User: The target is a penicillin-insensitive murein endopeptidase from Pseudoduganella: MEPLSQLQPHDSRSYFMLPQAPEEAGYYVHGTPPNGGGQYAHPAMMTMILFVEREWANIDHRKFGVGNISLANGPEYKKHESHKNGLQVDIRPIRKDGRREAVYWYQADDYDQVATGKLIALFHAYPGVHRILFNDKHASPFVTPFKDHDHHFHVELTV
The starting design is an 88-residue minibinder: MVFPALNARKKDLGKPLSEEEIEKLKKEVEEIAKKNKVEILDMMVSKNSVSMAVEAESKEKLEKMLEELEELFDKKAGMELVRVIYYQ

Folding the sequences together gives this model.
Amino acid sequence: MEPLSQLQPHDSRSYFMLPQAPEEAGYYVHGTPPNGGGQYAHPAMMTMILFVEREWANIDHRKFGVGNISLANGPEYKKHESHKNGLQVDIRPIRKDGRREAVYWYQADDYDQVATGKLIALFHAYPGVHRILFNDKHASPFVTPFKDHDHHFHVELTV
Amino acid sequence: MVFPALNARKKDLGKPLSEEEIEKLKKEVEEIAKKNKVEILDMMVSKNSVSMAVEAESKEKLEKMLEELEELFDKKAGMELVRVIYYQ
Repeated sequence: MEPLSQLQPHDSRSYFMLPQAPEEAGYYVHGTPPNGGGQYAHPAMMTMILFVEREWANIDHRKFGVGNISLANGPEYKKHESHKNGLQVDIRPIRKDGRREAVYWYQADDYDQVATGKLIALFHAYPGVHRILFNDKHASPFVTPFKDHDHHFHVELTV
Repeated sequence: MVFPALNARKKDLGKPLSEEEIEKLKKEVEEIAKKNKVEILDMMVSKNSVSMAVEAESKEKLEKMLEELEELFDKKAGMELVRVIYYQ
């Protein structure tokens, strides 16, 4: 097995940037800043995403989109109060066509509700998942609707 | 300091681990990590996969642990390592 490496700026919390979509990963990355600048993760968040992507790749060929987690150095870069501790992540719902783009849950011709529900269940299965915010209540029994959560779902861990 | 994030997956999805096998595998992974002085920061062992984040003092200690884990996963879990990710 060949090890992979990833260059990254120093993070004062000793968090590490999520691997930027290795070829065989079940996820792709997006977000701002580009190149993983908003994807610094607590070890538990890192492990959860790796668990979910491996389980997801076993059941579906489409990749899910991973967005923002945390900036390097967390609170030092002024941010929305959420996404400061590396324990919250935004995930894009699954598109029927598998394109690596956002989709709104109400775009019924493009949004795959069943697949998104399966993906949400995988995140929910990870120990320590506190809540999952998403406005499509019919996708999963594990979500709580919350404003502006129409084209991503938000997963929060406690440790 | 070396920070691998790693996955292993079942070679045959028709032969998932039982709950008893999962618990045994967790303990064996923990024993191998301790033996090689590699700290497990977080770990998930499921019926079809293992995911973990670790911290090692050196690449040498990490590589020794990975050799033992590869054998353990292959011989006792029917799994192969899929991904090992170093951070420097």
How does it sit?

Advisor: Every structure and binding outcome here is a prediction, with no measurement behind it. The binder lays a four-stranded sheet across the target helix running through Thr47, Phe51 and Glu55. Its fourth strand pairs with the target's backbone at Leu4 and Gln6.

User: So if I introduce Tyr87→Phe, does binding go down?

Advisor: Yes, predicted binding drops. The tyrosine hydrogen-bonds to the backbone of target Met17 and touches Gln6, Gln8 and Phe16. Phenylalanine keeps Phe16 but trades the rest for Pro19 and Met46, suggesting that the hydroxyl anchors the ring. The parent sequence stays.

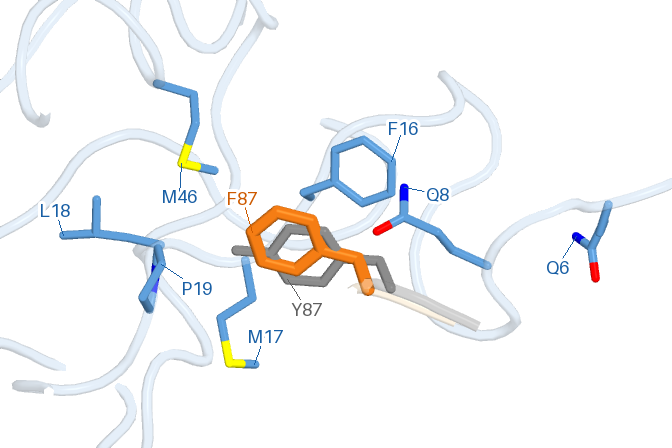
Tyr87→Phe near target Gln6, Phe16 and Met17, with the old side chain gray, the new one orange and target residues blue. Here and below, any dashes link polar atoms that lie close in one sampled model; the description keeps to bonds found in a majority of the models.

User: Is the Arg9→Gln + Met52→Leu + Arg83→Ile variant an improvement over the parent sequence?

Advisor: No, it's a predicted step backward. Gln9 replaces a like-charge encounter with a hydrogen bond to target Arg54, and position 52 only grazes Thr47 either way. Ile83 gives up arginine's salt bridge to target Glu53 and its packing against Pro22 and Ala25. Losing that polar partnership may be the cost, but the three mutations can't be separated.

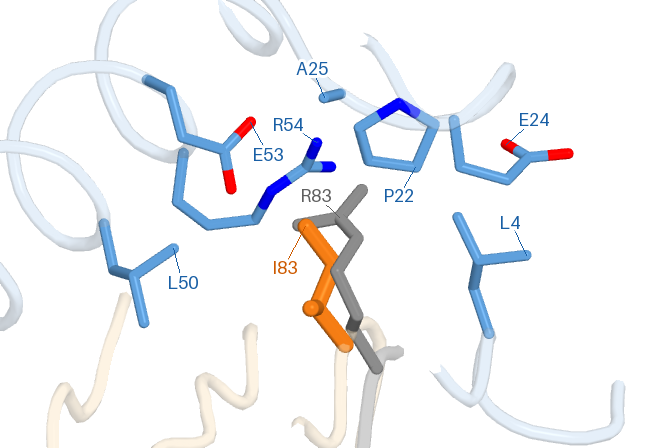
Arg83→Ile near target Pro22, Ala25 and Glu53.

User: How does Phe3→Asn + Leu6→Ile + Asp42→Leu look for binding?

Advisor: Poor; predicted binding deteriorates sharply, and the variant finds no reliable placement. In the parent sequence, Phe3 rests on target Phe16, Leu6 brushes Leu50, and Asp42 hydrogen-bonds to Tyr126. Leucine cannot make that bond and asparagine lacks the ring, so either loss could contribute.

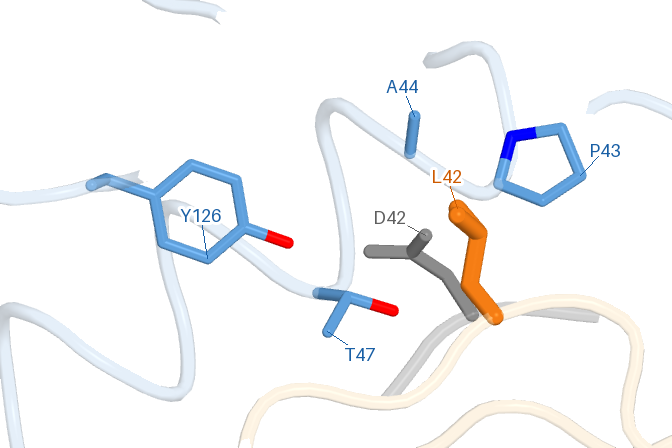
Asp42→Leu near target Ala44, Thr47 and Tyr126.

User: Is Phe3→Ile + Ala8→Leu + Leu81→Ile a gain-of-affinity combination?

Advisor: No, it reduces predicted affinity. Phe3's contact with target Phe16, Leu81's with Met1 and Ala8's faint one with Arg54 all disappear. None of the replacements touches the target consistently.

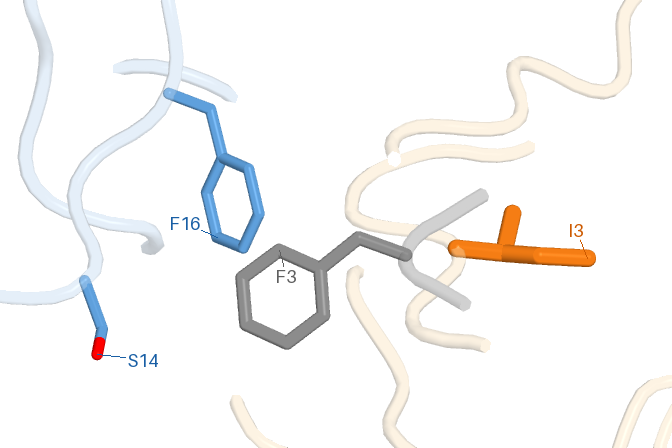
Phe3→Ile near target Ser14 and Phe16.

User: How is the thermodynamic favourability of binding affected by Phe3→Ile alone?

Advisor: It goes down in the prediction, so this mutation is enough to do harm. Isoleucine loses target Phe16, and although binder Val2 and Pro4 move against that ring, they apparently can't replace the aromatic contact. Binder Asn7 also loses its hydrogen bond to the backbone of target Leu50.

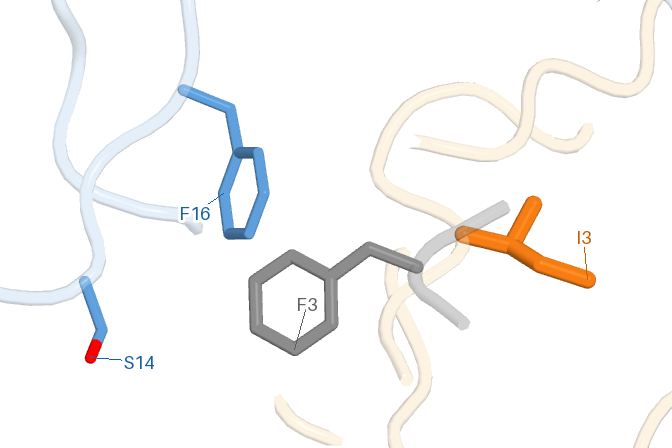
Phe3→Ile as a single mutation, beside target Ser14 and Phe16.

User: If I introduce Ile85→Thr, does binding go down?

Advisor: No, predicted binding goes up, and this becomes the parent sequence. The similarly branched but more polar threonine keeps target Pro19 and releases Leu4. Binder Asn7 gains contact with target Arg54, and Tyr87 with Met17, but Val84 loses a backbone hydrogen bond. These mixed shifts don't clearly explain the gain.

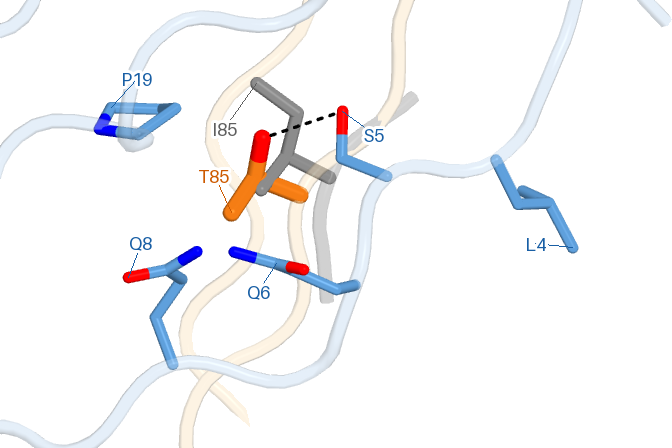
Ile85→Thr near target Leu4, Gln6 and Pro19.

User: Is the Met44→Phe + Ser49→Thr + Ser51→Ala variant an improvement?

Advisor: Yes, a large predicted improvement, and all three mutations carry forward. Phe44 meets the same target residues as methionine, Phe51, Tyr126 and Pro127, with a ring that plausibly suits those cyclic neighbours. Thr49 keeps the hydrogen bond to target Glu55 and adds packing against Phe51, Arg54 and Glu55. Ala51 gives up serine's hydrogen bonds to the helix backbone and nestles among target Thr47, Leu50 and Phe51. This trial can't apportion the credit.

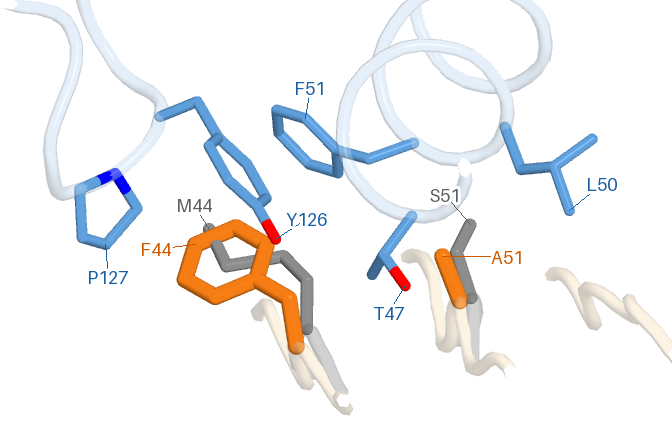
Met44→Phe and Ser51→Ala near target Leu50, Phe51, Tyr126 and Pro127.

User: How does Arg83→Asn look for binding?

Advisor: Unremarkable, with predicted binding about unchanged, so Arg83 stays. Asparagine swaps the salt bridge to target Glu53 for a hydrogen bond, and sheds both the packing around Pro22 and the like-charge encounter with Arg54. A neutral polar partner seems sufficient.

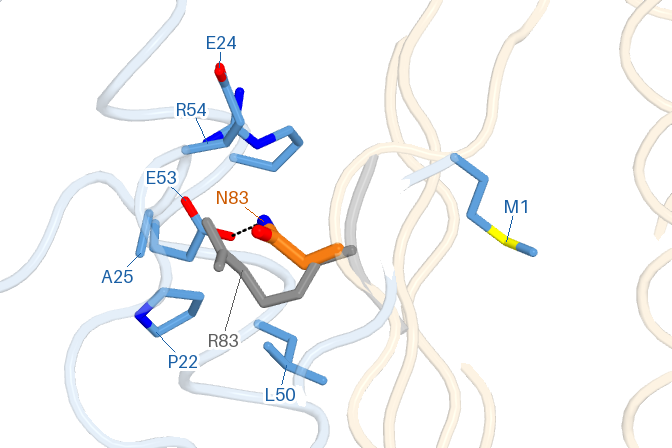
Arg83→Asn near target Pro22, Glu53 and Arg54.

User: Is Ala51→Trp a gain-of-affinity substitution?

Advisor: No, it greatly reduces predicted affinity, and no dependable binding arrangement emerges. Alanine's methyl sits directly against target Thr47, Leu50 and Phe51, where there is probably no room for an indole.

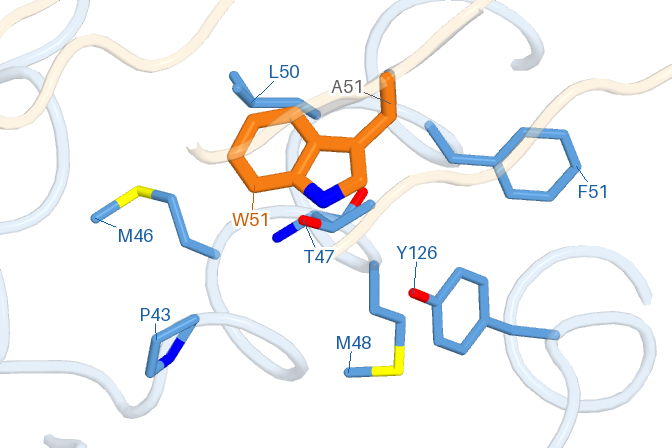
Ala51→Trp laid onto the parent sequence's pose, near target Thr47, Leu50 and Phe51.

User: How is the favourability of binding affected by Tyr86→Met?

Advisor: It is essentially unaffected in the prediction, and Tyr86 stays. The tyrosine lies along target Pro3, Leu4 and Ser5, pairing through its backbone with Leu4 and Gln6. Methionine only skims Pro3 and Leu4, so the contacts suggest a cost that doesn't appear.

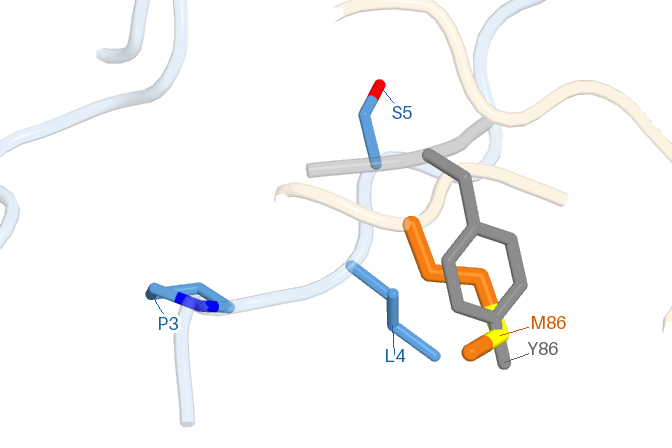
Tyr86→Met beside target Pro3, Leu4 and Ser5.

User: If I introduce Asn7→Tyr + Phe44→Tyr + Tyr87→Leu, does binding go down?

Advisor: Yes, predicted binding drops steeply. Tyr7 abandons asparagine's hydrogen bonds to target Glu53 and the Leu50 backbone, bonding to Glu55 instead, while binder Thr49 loses some packing. Tyr44 keeps phenylalanine's partners. Leu87 loses the hydrogen bond to target Met17, echoing Tyr87→Phe, though no mutation can be singled out.

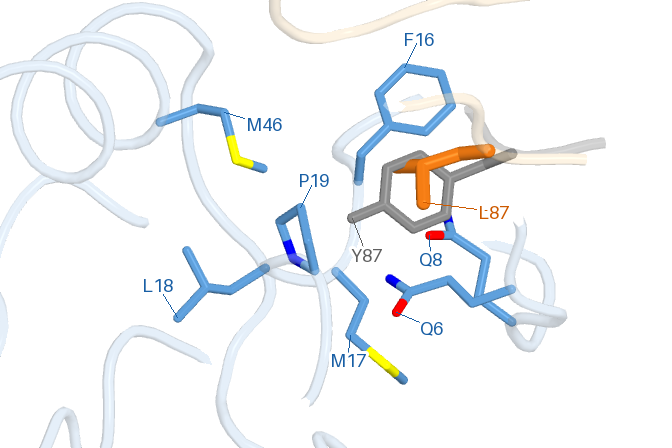
Tyr87→Leu near target Gln6, Phe16 and Met17.

User: Is the Arg9→Ala variant an improvement?

Advisor: No, it's predicted to be on par, and isn't kept. Alanine removes a positive charge near target Arg54 and makes a simple packing contact there. Any repulsion was probably minor.

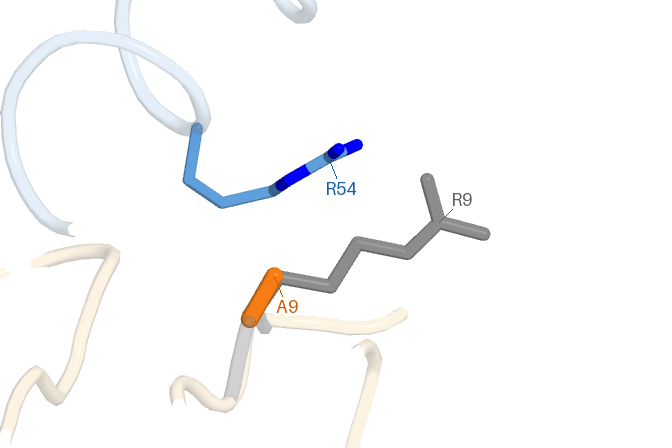
Arg9→Ala beside target Arg54.

User: How does Ala51→Ser look for binding?

Advisor: Poor; predicted binding deteriorates greatly. Serine regains a hydrogen bond to the backbone of target Phe51 but loses Thr47, and binder Thr49 loses its Phe51 contact and Glu55 hydrogen bond. Burying a hydroxyl here probably costs more than the bond repays. This reversal isolates alanine as important to the earlier triple mutant's gain.

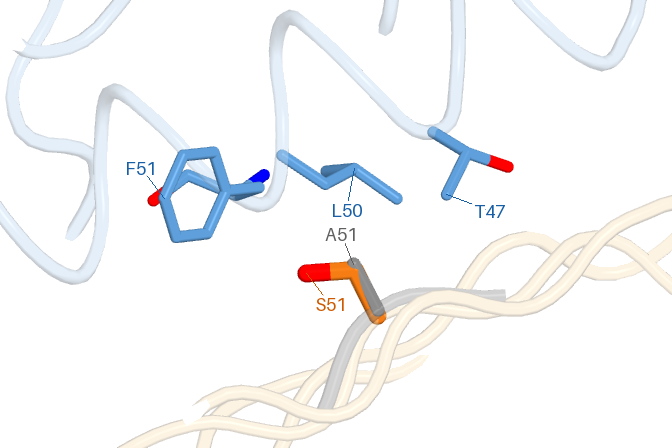
Ala51→Ser among target Thr47, Leu50 and Phe51.

User: Is Tyr86→Leu a gain-of-affinity substitution?

Advisor: No, predicted affinity is about unchanged, so Tyr86 remains. Leucine keeps target Pro3 and the backbone pairing with Leu4 and Gln6, while packing against Leu4 and Ser5 fades. As with methionine, the ring appears dispensable.

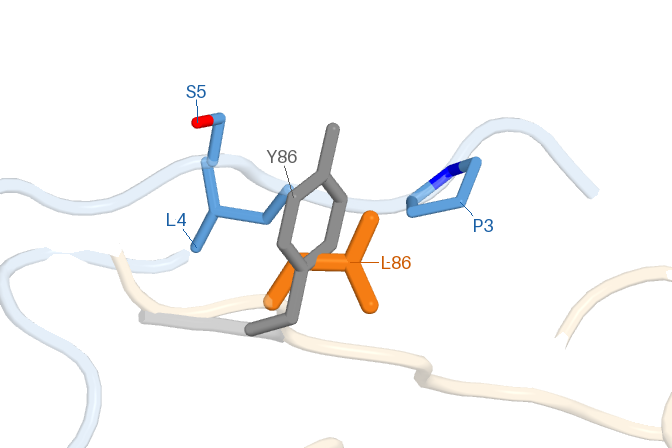
Tyr86→Leu beside target Pro3, Leu4 and Ser5.

User: How is the favourability of binding affected by Ser46→Tyr?

Advisor: It goes up in the prediction, and the mutation is kept. Serine touches only target Phe51, whereas tyrosine also reaches Ala125. Binder Phe44 gains Ala125 too, and the loop residues Lys47 and Asn48 engage target Glu55. The larger ring probably extends the nonpolar patch.

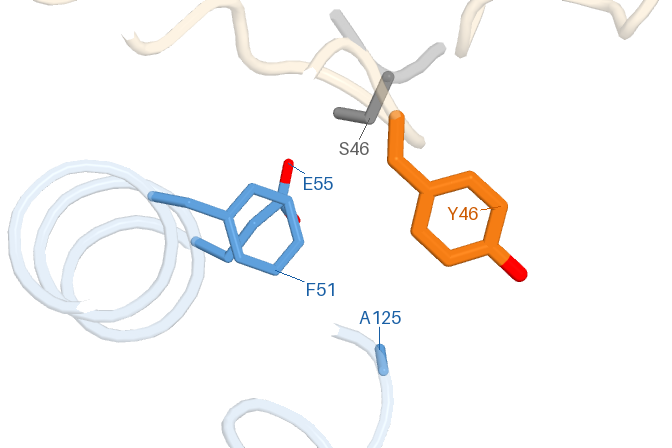
Ser46→Tyr near target Phe51, Glu55 and Ala125.

User: Which design comes out best overall?

Advisor: The one carrying Met44→Phe + Ser46→Tyr + Ser49→Thr + Ser51→Ala + Ile85→Thr. It has a confidently modelled interface and is predicted to bind far better than the start.
Its sequence is: MVFPALNARKKDLGKPLSEEEIEKLKKEVEEIAKKNKVEILDMFVYKNTVAMAVEAESKEKLEKMLEELEELFDKKAGMELVRVTYYQ

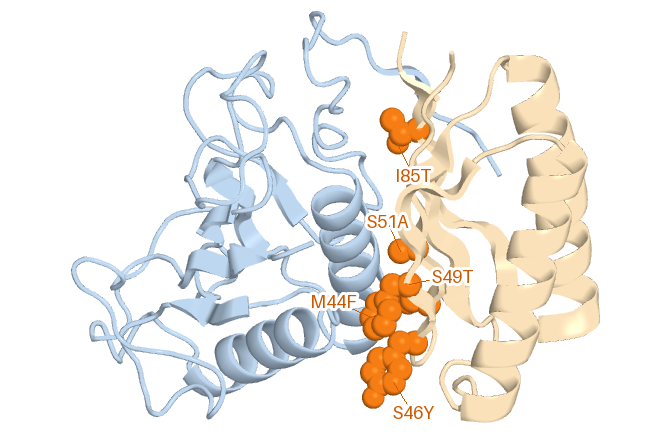
The whole final complex, with the target pale blue, the binder pale orange and side chains that differ from the start as orange spheres.

User: What does this target want from a binder?

Advisor: The predictions favor close, nonpolar packing around target Phe51. Binder position 51 does best small and nonpolar, with alanine far ahead of serine or tryptophan. Tyr46 extends the patch to target Ala125. Phe44 and Thr49 fit alongside, though their individual contributions are untested.

Near target Phe16, the predictions favor the binder's Phe3 ring and Tyr87, whose hydroxyl appears to hold the Met17 backbone. Threonine is preferred to isoleucine at binder position 85. The binder's hydrogen-bonding Asn7 and Asp42, and a polar residue at 83, look worth keeping, though the evidence against replacing them comes from combined mutations. Binder positions 9 and 86 tolerate the single substitutions tried. The main things to avoid are bulk or a hydroxyl at 51, losing the ring at 3, and losing the hydroxyl at 87.